# Substitutions in a minibinder against a DUF4440 domain-containing protein

The target was a DUF4440 domain-containing protein from Micrococcales.

Target sequence: MAGDVAELDSILADEFTLTHMTGYVQSKAEWLDAIDTGQMQYHRMETMEATINTEGTTPGLTARTLTDATIWGSRATWRLTLRSWFEPHEDEWVITRTVASTW

Starting binder: NSSSISVSNISLLLLILLILIILLRMAASDPEARRYRRRVERLLRRLAEKAGGYEEGEYTIRKENMSEEAEEILEEIFRVYEEYKRKR

Backbone model:
């Protein structure tokens, strides 16, 4: 659990945001705190389809997933399309934004 | 030792993320890096055409379409990247 938060912290930009299916925009600190306190628990993720985009101004990854998670006490298998964008940071690449929708 | 990388349904996201990172690391202006990048892009296009779809810089891979041939293409992509790293 604590290791998961540290791992996420390392791959996310300081300005990272997560936009939920509801349209709510969650900051990096807010999301990591929700995971660390157990308000968001990710049990299993299965990726059914992935698309990478290598052209345009910012490289991107889109993943169609089945995510078994407990979010504010409600456990379900969520059908999530996650769109993520990357930017360089020092010798590595970090995710600056992820937007969740349904599929 | 990176030879322990395994291809499985659970790891599809990780494999595709690694390929994206490989391509991003090869985006230098160095002519040799561009040659290796083009090799990886050709293999990724073949993979996408067999396991999903390709359209103008977008490579789609579907879990249900992964085959032995698609997995062999994946392994070749990683071999090309290892070759690139060793020549540095």
């Amino acid at each position: 659990m604590a290791g998961d938060v540290a791992e996420l912290d390392s791959i996310l930009a300081d300005e990272f945001t997560l936009t939920h299916m509801t349209g709510y925009v969650q900051s990096k600190a807010e999301w990591l705190d929700a995971i660390d306190t157990g308000q968001m628990q990710y049990h299993r993720m299965e990726t059914m389809e992935a698309t990478i985009n290598t052209e345009g101004t910012t490289p991107g990854l889109t993943a169609r997933t089945l995510t078994d998670a407990t979010i504010w006490g409600s456990r379900a298998t969520w059908r999530l399309t996650l769109r993520s964008w990357f930017e360089p940071h020092e010798d590595e690449w970090v995710i600056t934004r992820t937007v969740a929708s349904t599929w | 030792n990176s030879s322990s990388i395994s291809v499985s349904n659970i790891s599809l996201l990780l494999l595709i993320l690694l390929i994206l990172i490989i391509l991003l690391r090869m985006a230098a202006s160095d002519p040799e890096a561009r040659r290796y990048r083009r090799r990886v892009e050709r293999l990724l296009r073949r993979l996408a055409e067999k396991a999903g779809g390709y359209e103008e810089g977008e490579y789609t891979i579907r879990k249900e379409n992964m085959s032995e041939e698609a997995e062999e293409i994946l392994e070749e992509i990683f071999r090309v990247y290892e070759e690139y790293k060793r020549k540095r």

All structures and effects on binding described here were predicted by a model, not measured in the laboratory.

## 1. S4L, L13Q, E58V

The binder mutant S4L, L13Q, E58V scored about level with the starting design, which was kept. In the binder's first helix, Q13 still touched target T47 but exchanged target L61 for A63. On the binder's second strand, V58 lay against target N53 without glutamate's hydrogen bond, suggesting that bond was dispensable. Loop position 4 made no lasting contact either way.

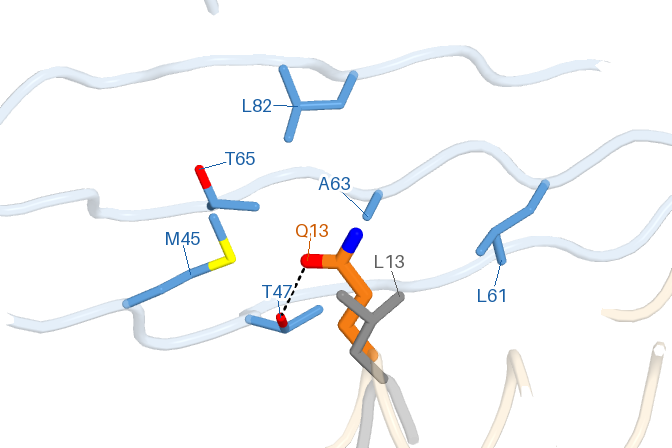
L13Q near target T47, L61 and A63, with the old side chain gray, the new one orange and target residues blue. The close-ups each come from a single predicted structure, whose polar contacts are dashed; only those that persist from model to model count as bonds in the text.

## 2. L13Q, L14Q, K87S

L13Q with L14Q and K87S was favored by the calculation and became the best design so far. Binder Q13 kept target T47 and lost L61, while helix positions 14 and 87 had no stable contact before or after. The contacts do not explain the gain; since L13Q also appeared in the neutral first mutant, the other substitutions may have mattered.

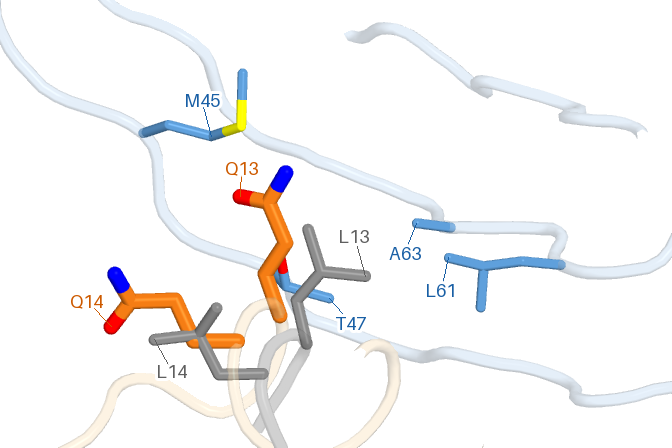
L13Q and L14Q with target M45, T47, L61 and A63.

## 3. L24A, G57M, Y59F

Together, L24A, G57M and Y59F scored far below the best design so far. In the first helix, the smaller A24 reached target W93 but no longer F86. Binder loop residue M57 added contacts with target T54 and E55, and strand residue F59 kept its backbone bond to target I52. Possible costs included thinner helix packing and losing glycine's flexibility or tyrosine's hydroxyl.

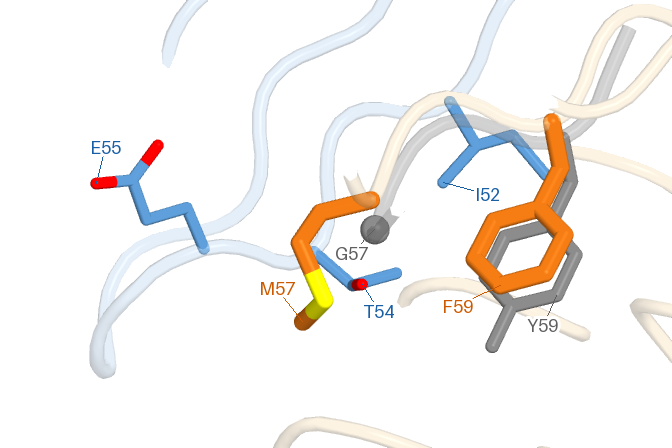
G57M and Y59F with target I52, T54 and E55.

## 4. L12A, R25A, S67N

The calculation strongly disfavored L12A, R25A and S67N. The alanines removed contacts at opposite ends of the first helix: L12 against target T47, and R25's salt bridge to target E92. The binder shifted, perhaps for lack of these supports. Its loop position 67 had no steady contact in either form.

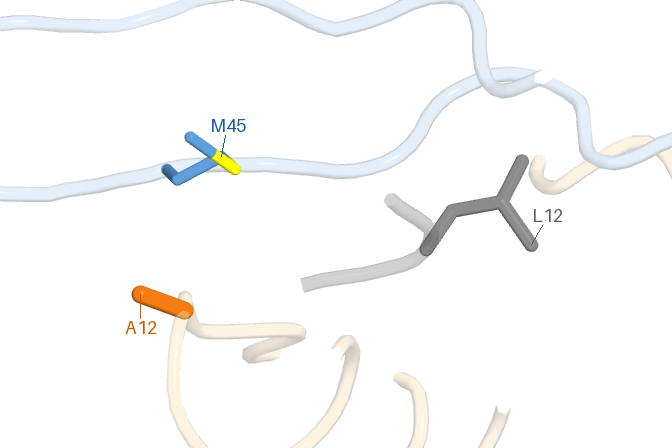
L12A near target M45, with the old binder overlaid on the new pose.

## 5. L12M, Q13M, T60V

L12M, Q13M and T60V left predicted binding about unchanged and were not kept. Binder M12 only grazed target T47, while M13 extended from T47 to target M45 and A63. On the strand, V60 replaced threonine's hydrogen bond to target T51 with nonpolar contact. Gains and losses may have cancelled.

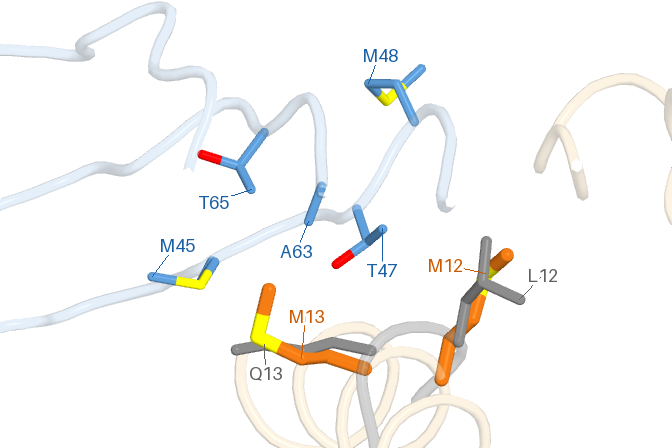
Q13M and L12M with target M45, T47 and A63.

## 6. I16T, I21F, Y59L

With I16T, I21F and Y59L, the mutant was far less likely to bind, by the model. In the first helix, position 16 lost target A50 and I52, and position 21 lost target F86. Binder L59 kept its backbone bond but leaned on target I52 instead of T54. Small, polar threonine plausibly suited this hydrophobic patch poorly, though its effect was not isolated.

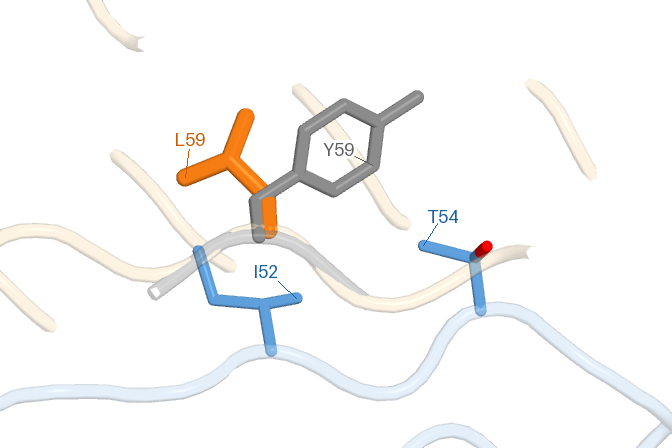
Y59L with target I52 and T54.

## 7. L23V, E58L, R62W

The combination L23V, E58L and R62W scored below the best design so far. Binder helix residue V23 sat more firmly against target T54, but the strand lost E58's hydrogen bond to target N53 and R62's salt bridge to target E49. Bulky hydrophobic replacements may have matched this polar stretch poorly.

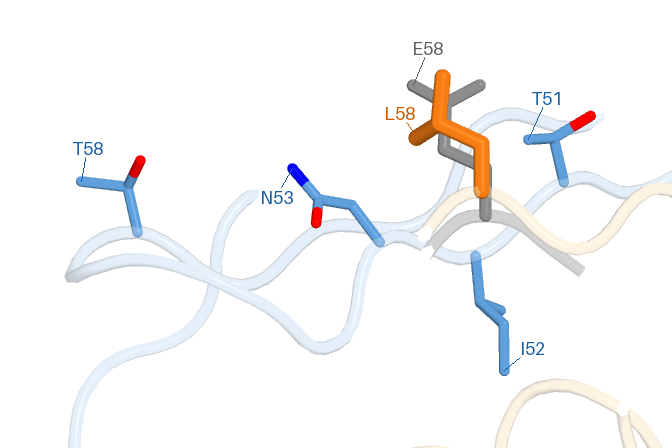
E58L with target T51, I52 and N53.

## 8. I21T, L24F, K63M

I21T, L24F and K63M were disfavored by the calculation. Binder positions 21 and 24 both left target F86, with F24 lying against target P88, D91 and W93. Just past the binder's strand, M63 kept the backbone bond to target M48 but, being uncharged, lost the salt bridge to E46. Either loss could have contributed.

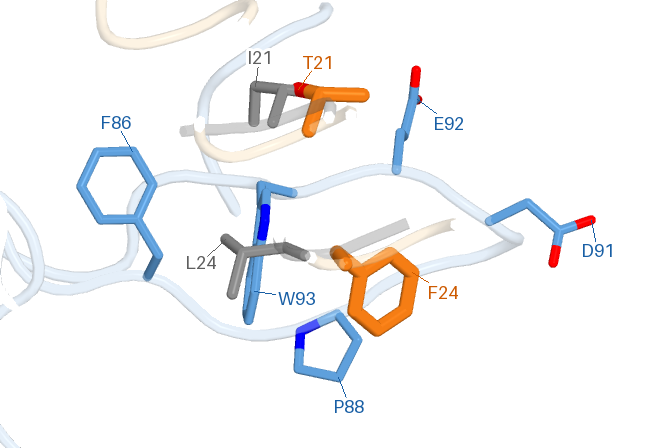
L24F and I21T with target F86, P88, D91 and W93.

## 9. Q13N, L17W, I61W

The Q13N, L17W, I61W mutant scored far below the best design so far. The shorter binder N13 only brushed target M45 and T47. In mid-helix, W17 kept target F86 and traded L61 for I11 and I95, while strand residue W61 added packing against target A50 and I52. The new contacts brought no net benefit, perhaps because the tryptophans were hard to accommodate.

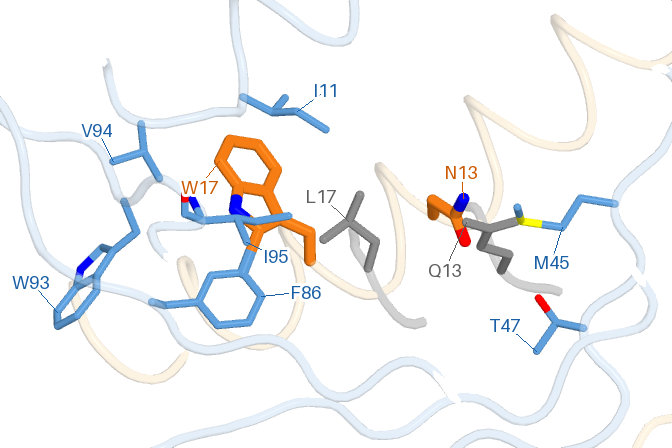
Q13N and L17W with target I11, M45, T47, F86 and I95.

## 10. I19L, L24R, R62E

By the model, I19L, L24R and R62E made binding less likely. Binder helix residue L19 nearly lost target I52, and R24 left target F86 to hydrogen-bond with the backbone of E90. Binder E62 faced target E49 with a like charge where a salt bridge had been, making repulsion a plausible cost.

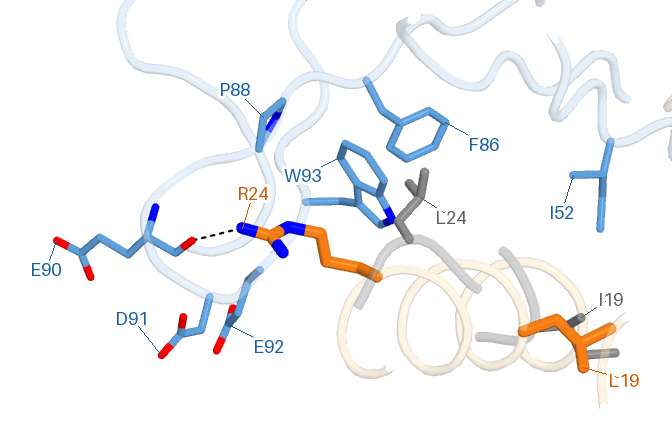
L24R and I19L with target I52, F86, E90 and W93.

## 11. L24V, R37I, Y59Q

L24V, R37I and Y59Q were heavily disfavored by the calculation. Previously, binder L24 had touched target F86 and W93, Y59 had rested on target T54, and R37 in the second helix had grazed that threonine. The model could not place this mutant reliably, so its contacts could not be interpreted.

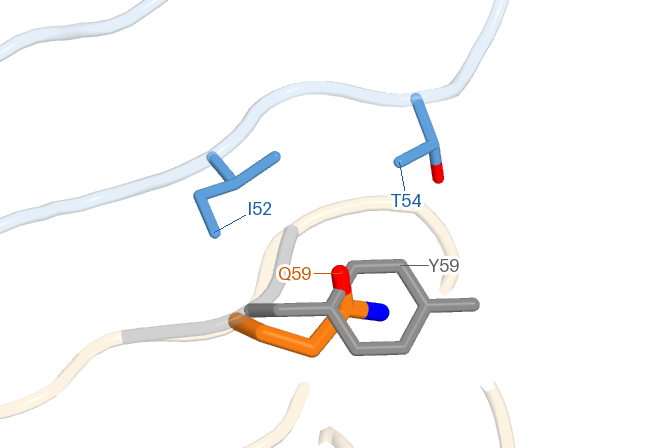
Y59Q with target I52 and T54.

## 12. S11D, I16M, R25K

S11D, I16M and R25K scored above the best design so far and were carried forward. In the loop before the first helix, where serine had lacked a steady partner, D11 hydrogen-bonded to the backbone and side chain of target T47. Binder M16 still covered target A50 and I52, K25 preserved the salt bridge to target E92, and I21 gained target W93. Aspartate's bond-accepting oxygens and methionine's flexibility may both have helped.

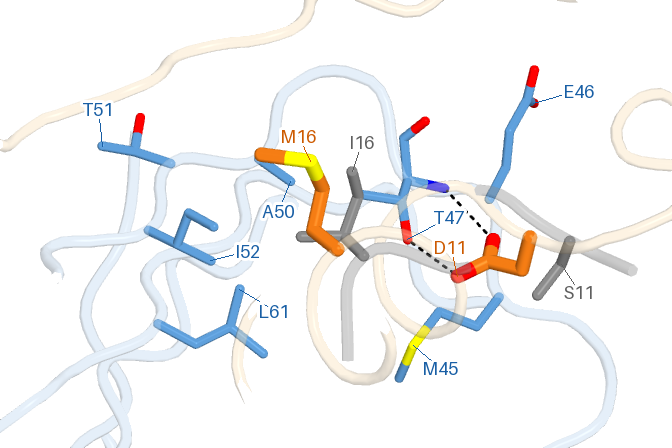
I16M and S11D with target T47, A50 and I52.

## 13. L12A, M16I, L20I

Against the new best design so far, the calculation disfavored L12A, M16I and L20I. Binder A12 lost target E49 and A50, while I16 and I20 both left target I52 for L61. The binder shifted, and D11 lost its bond to the target T47 side chain. Reduced bulk at 12 or branching near the helix backbone may have altered the fit.

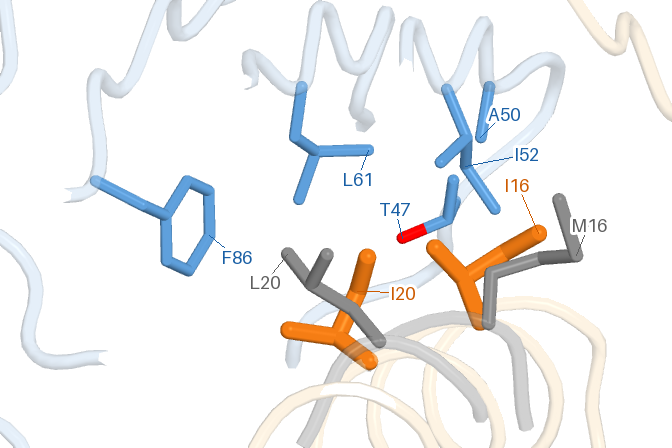
L20I and M16I with target A50, I52, L61 and F86, the old binder overlaid on the new pose.

## 14. I21V, L23R, L24N

I21V, L23R and L24N scored on a par with the best design so far, which stayed in place. Binder V21 lost target F86 and N24 lost target P59, but both still touched W93, and binder R23 drew closer to target T54. This end of the helix appeared to tolerate some polarity.

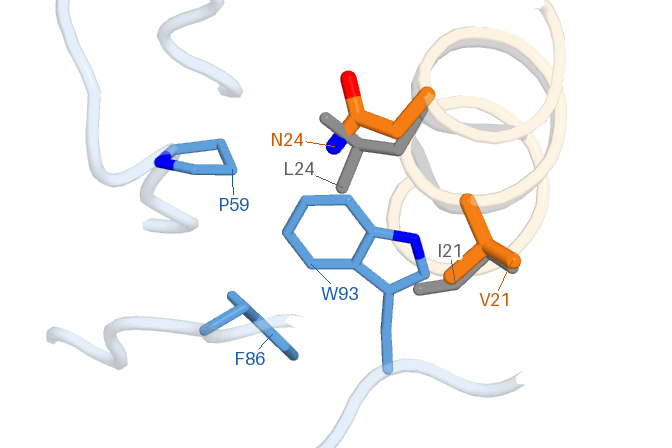
I21V and L24N with target P59, F86 and W93.

## 15. L12R, L20P, Y59F

The mutant carrying L12R, L20P and Y59F was less likely to bind, by the model. Binder position 12 lost target T47, E49 and A50, and F59 lost packing against target I52 while keeping its backbone bond. Binder P20 still met target I52 and F86, but the pose moved. Proline lacks a backbone hydrogen-bond donor and may have distorted the helix.

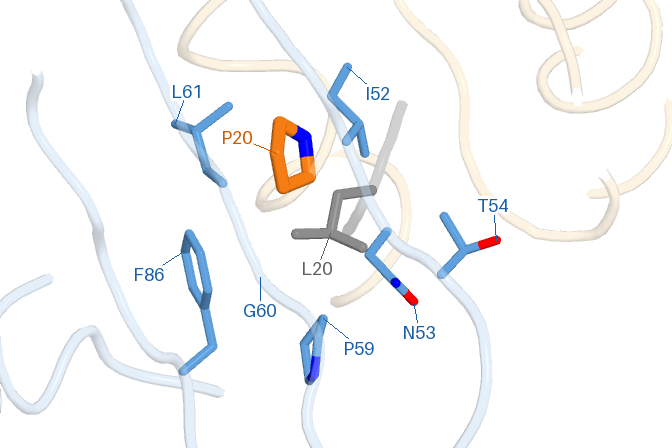
L20P with target I52, G60, L61 and F86.

## 16. D11L, I21V, E58G

D11L, I21V and E58G scored below the best design so far. Binder L11 lost the hydrogen bonds to target T47, V21 left target F86 and W93, and G58 only skimmed target T51 through N53. Binder K25's salt bridge also disappeared. Because I21V had appeared in a neutral mutant, the other substitutions were likelier causes.

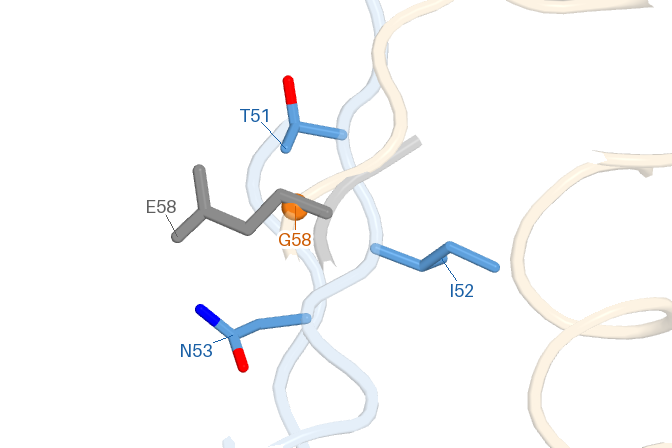
E58G with target T51, I52 and N53.

## 17. L12N, L24R, R62K

The calculation was about indifferent to L12N, L24R and R62K, and they were not adopted. Binder N12 retained only slight contact with target T47 and A50, while R24 added hydrogen bonds to the target backbone at T54 and G56. Binder K62 touched target E49 without a salt bridge, suggesting the bridge was dispensable or its loss offset.

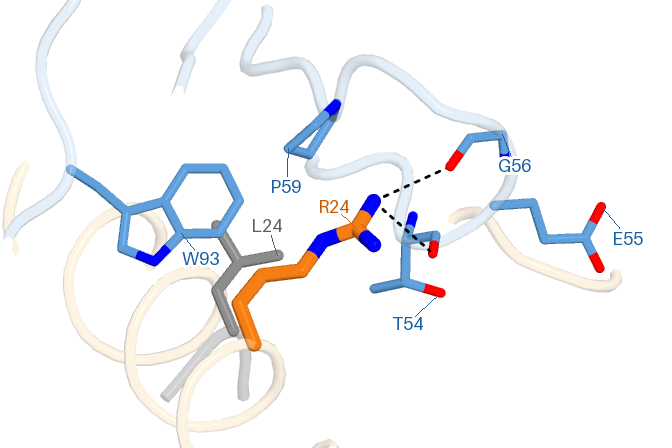
L24R with target T54, G56, P59 and W93.

## 18. M16V, R37T, L44I

M16V, R37T and L44I lowered the modelled likelihood of binding. Binder V16 kept target A50 and I52 and added L61. In the second helix, T37 lost a glancing contact with target T54, and I44 no longer reached target I52. Those losses, or valine's weaker preference for helices, could explain the drop.

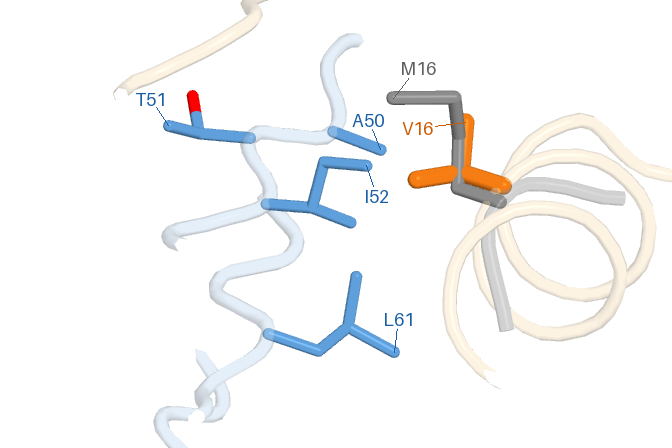
M16V with target A50, I52 and L61.

## The best design and what the predictions favor

Mutant 12 was the best overall and scored far above the start in the calculation. It carried S11D, L13Q, L14Q, I16M, R25K and K87S.

Final sequence: NSSSISVSNIDLQQLMLLILIILLKMAASDPEARRYRRRVERLLRRLAEKAGGYEEGEYTIRKENMSEEAEEILEEIFRVYEEYKRSR

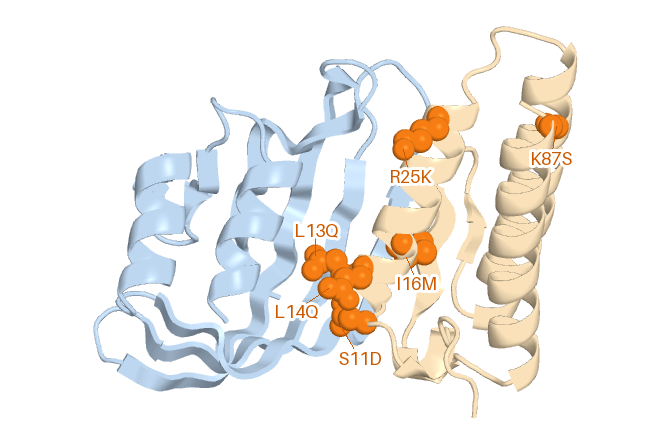
The final complex, with the target pale blue, the binder pale orange and side chains differing from the start as orange spheres.

Substitutions came in groups, so preferences at single positions remain inferences. The predictions favor a binder strand and flanking residues whose backbone at 57, 59, 61 and 63 pairs with target T54, I52, A50 and M48. They support positive side chains at binder 62 and 63, facing target E49 and E46, and tyrosine at 59, since every mutant replacing it was disfavored.

Alongside the strand, they favor a helix with medium-sized hydrophobic residues, M16, L17 and L20, covering target A50, I52, L61 and F86, backed by binder L44. At the helix's ends, they favor aspartate at 11 for target T47 and a positive residue at 25 for target E92. Binder positions 13, 23 and 24 can accept some polar residues.

The predictions argue against alanine or arginine at binder 12, threonine or valine at 16, isoleucine or proline at 20, tryptophans at 17 and 61 together, and a negative charge facing target E49.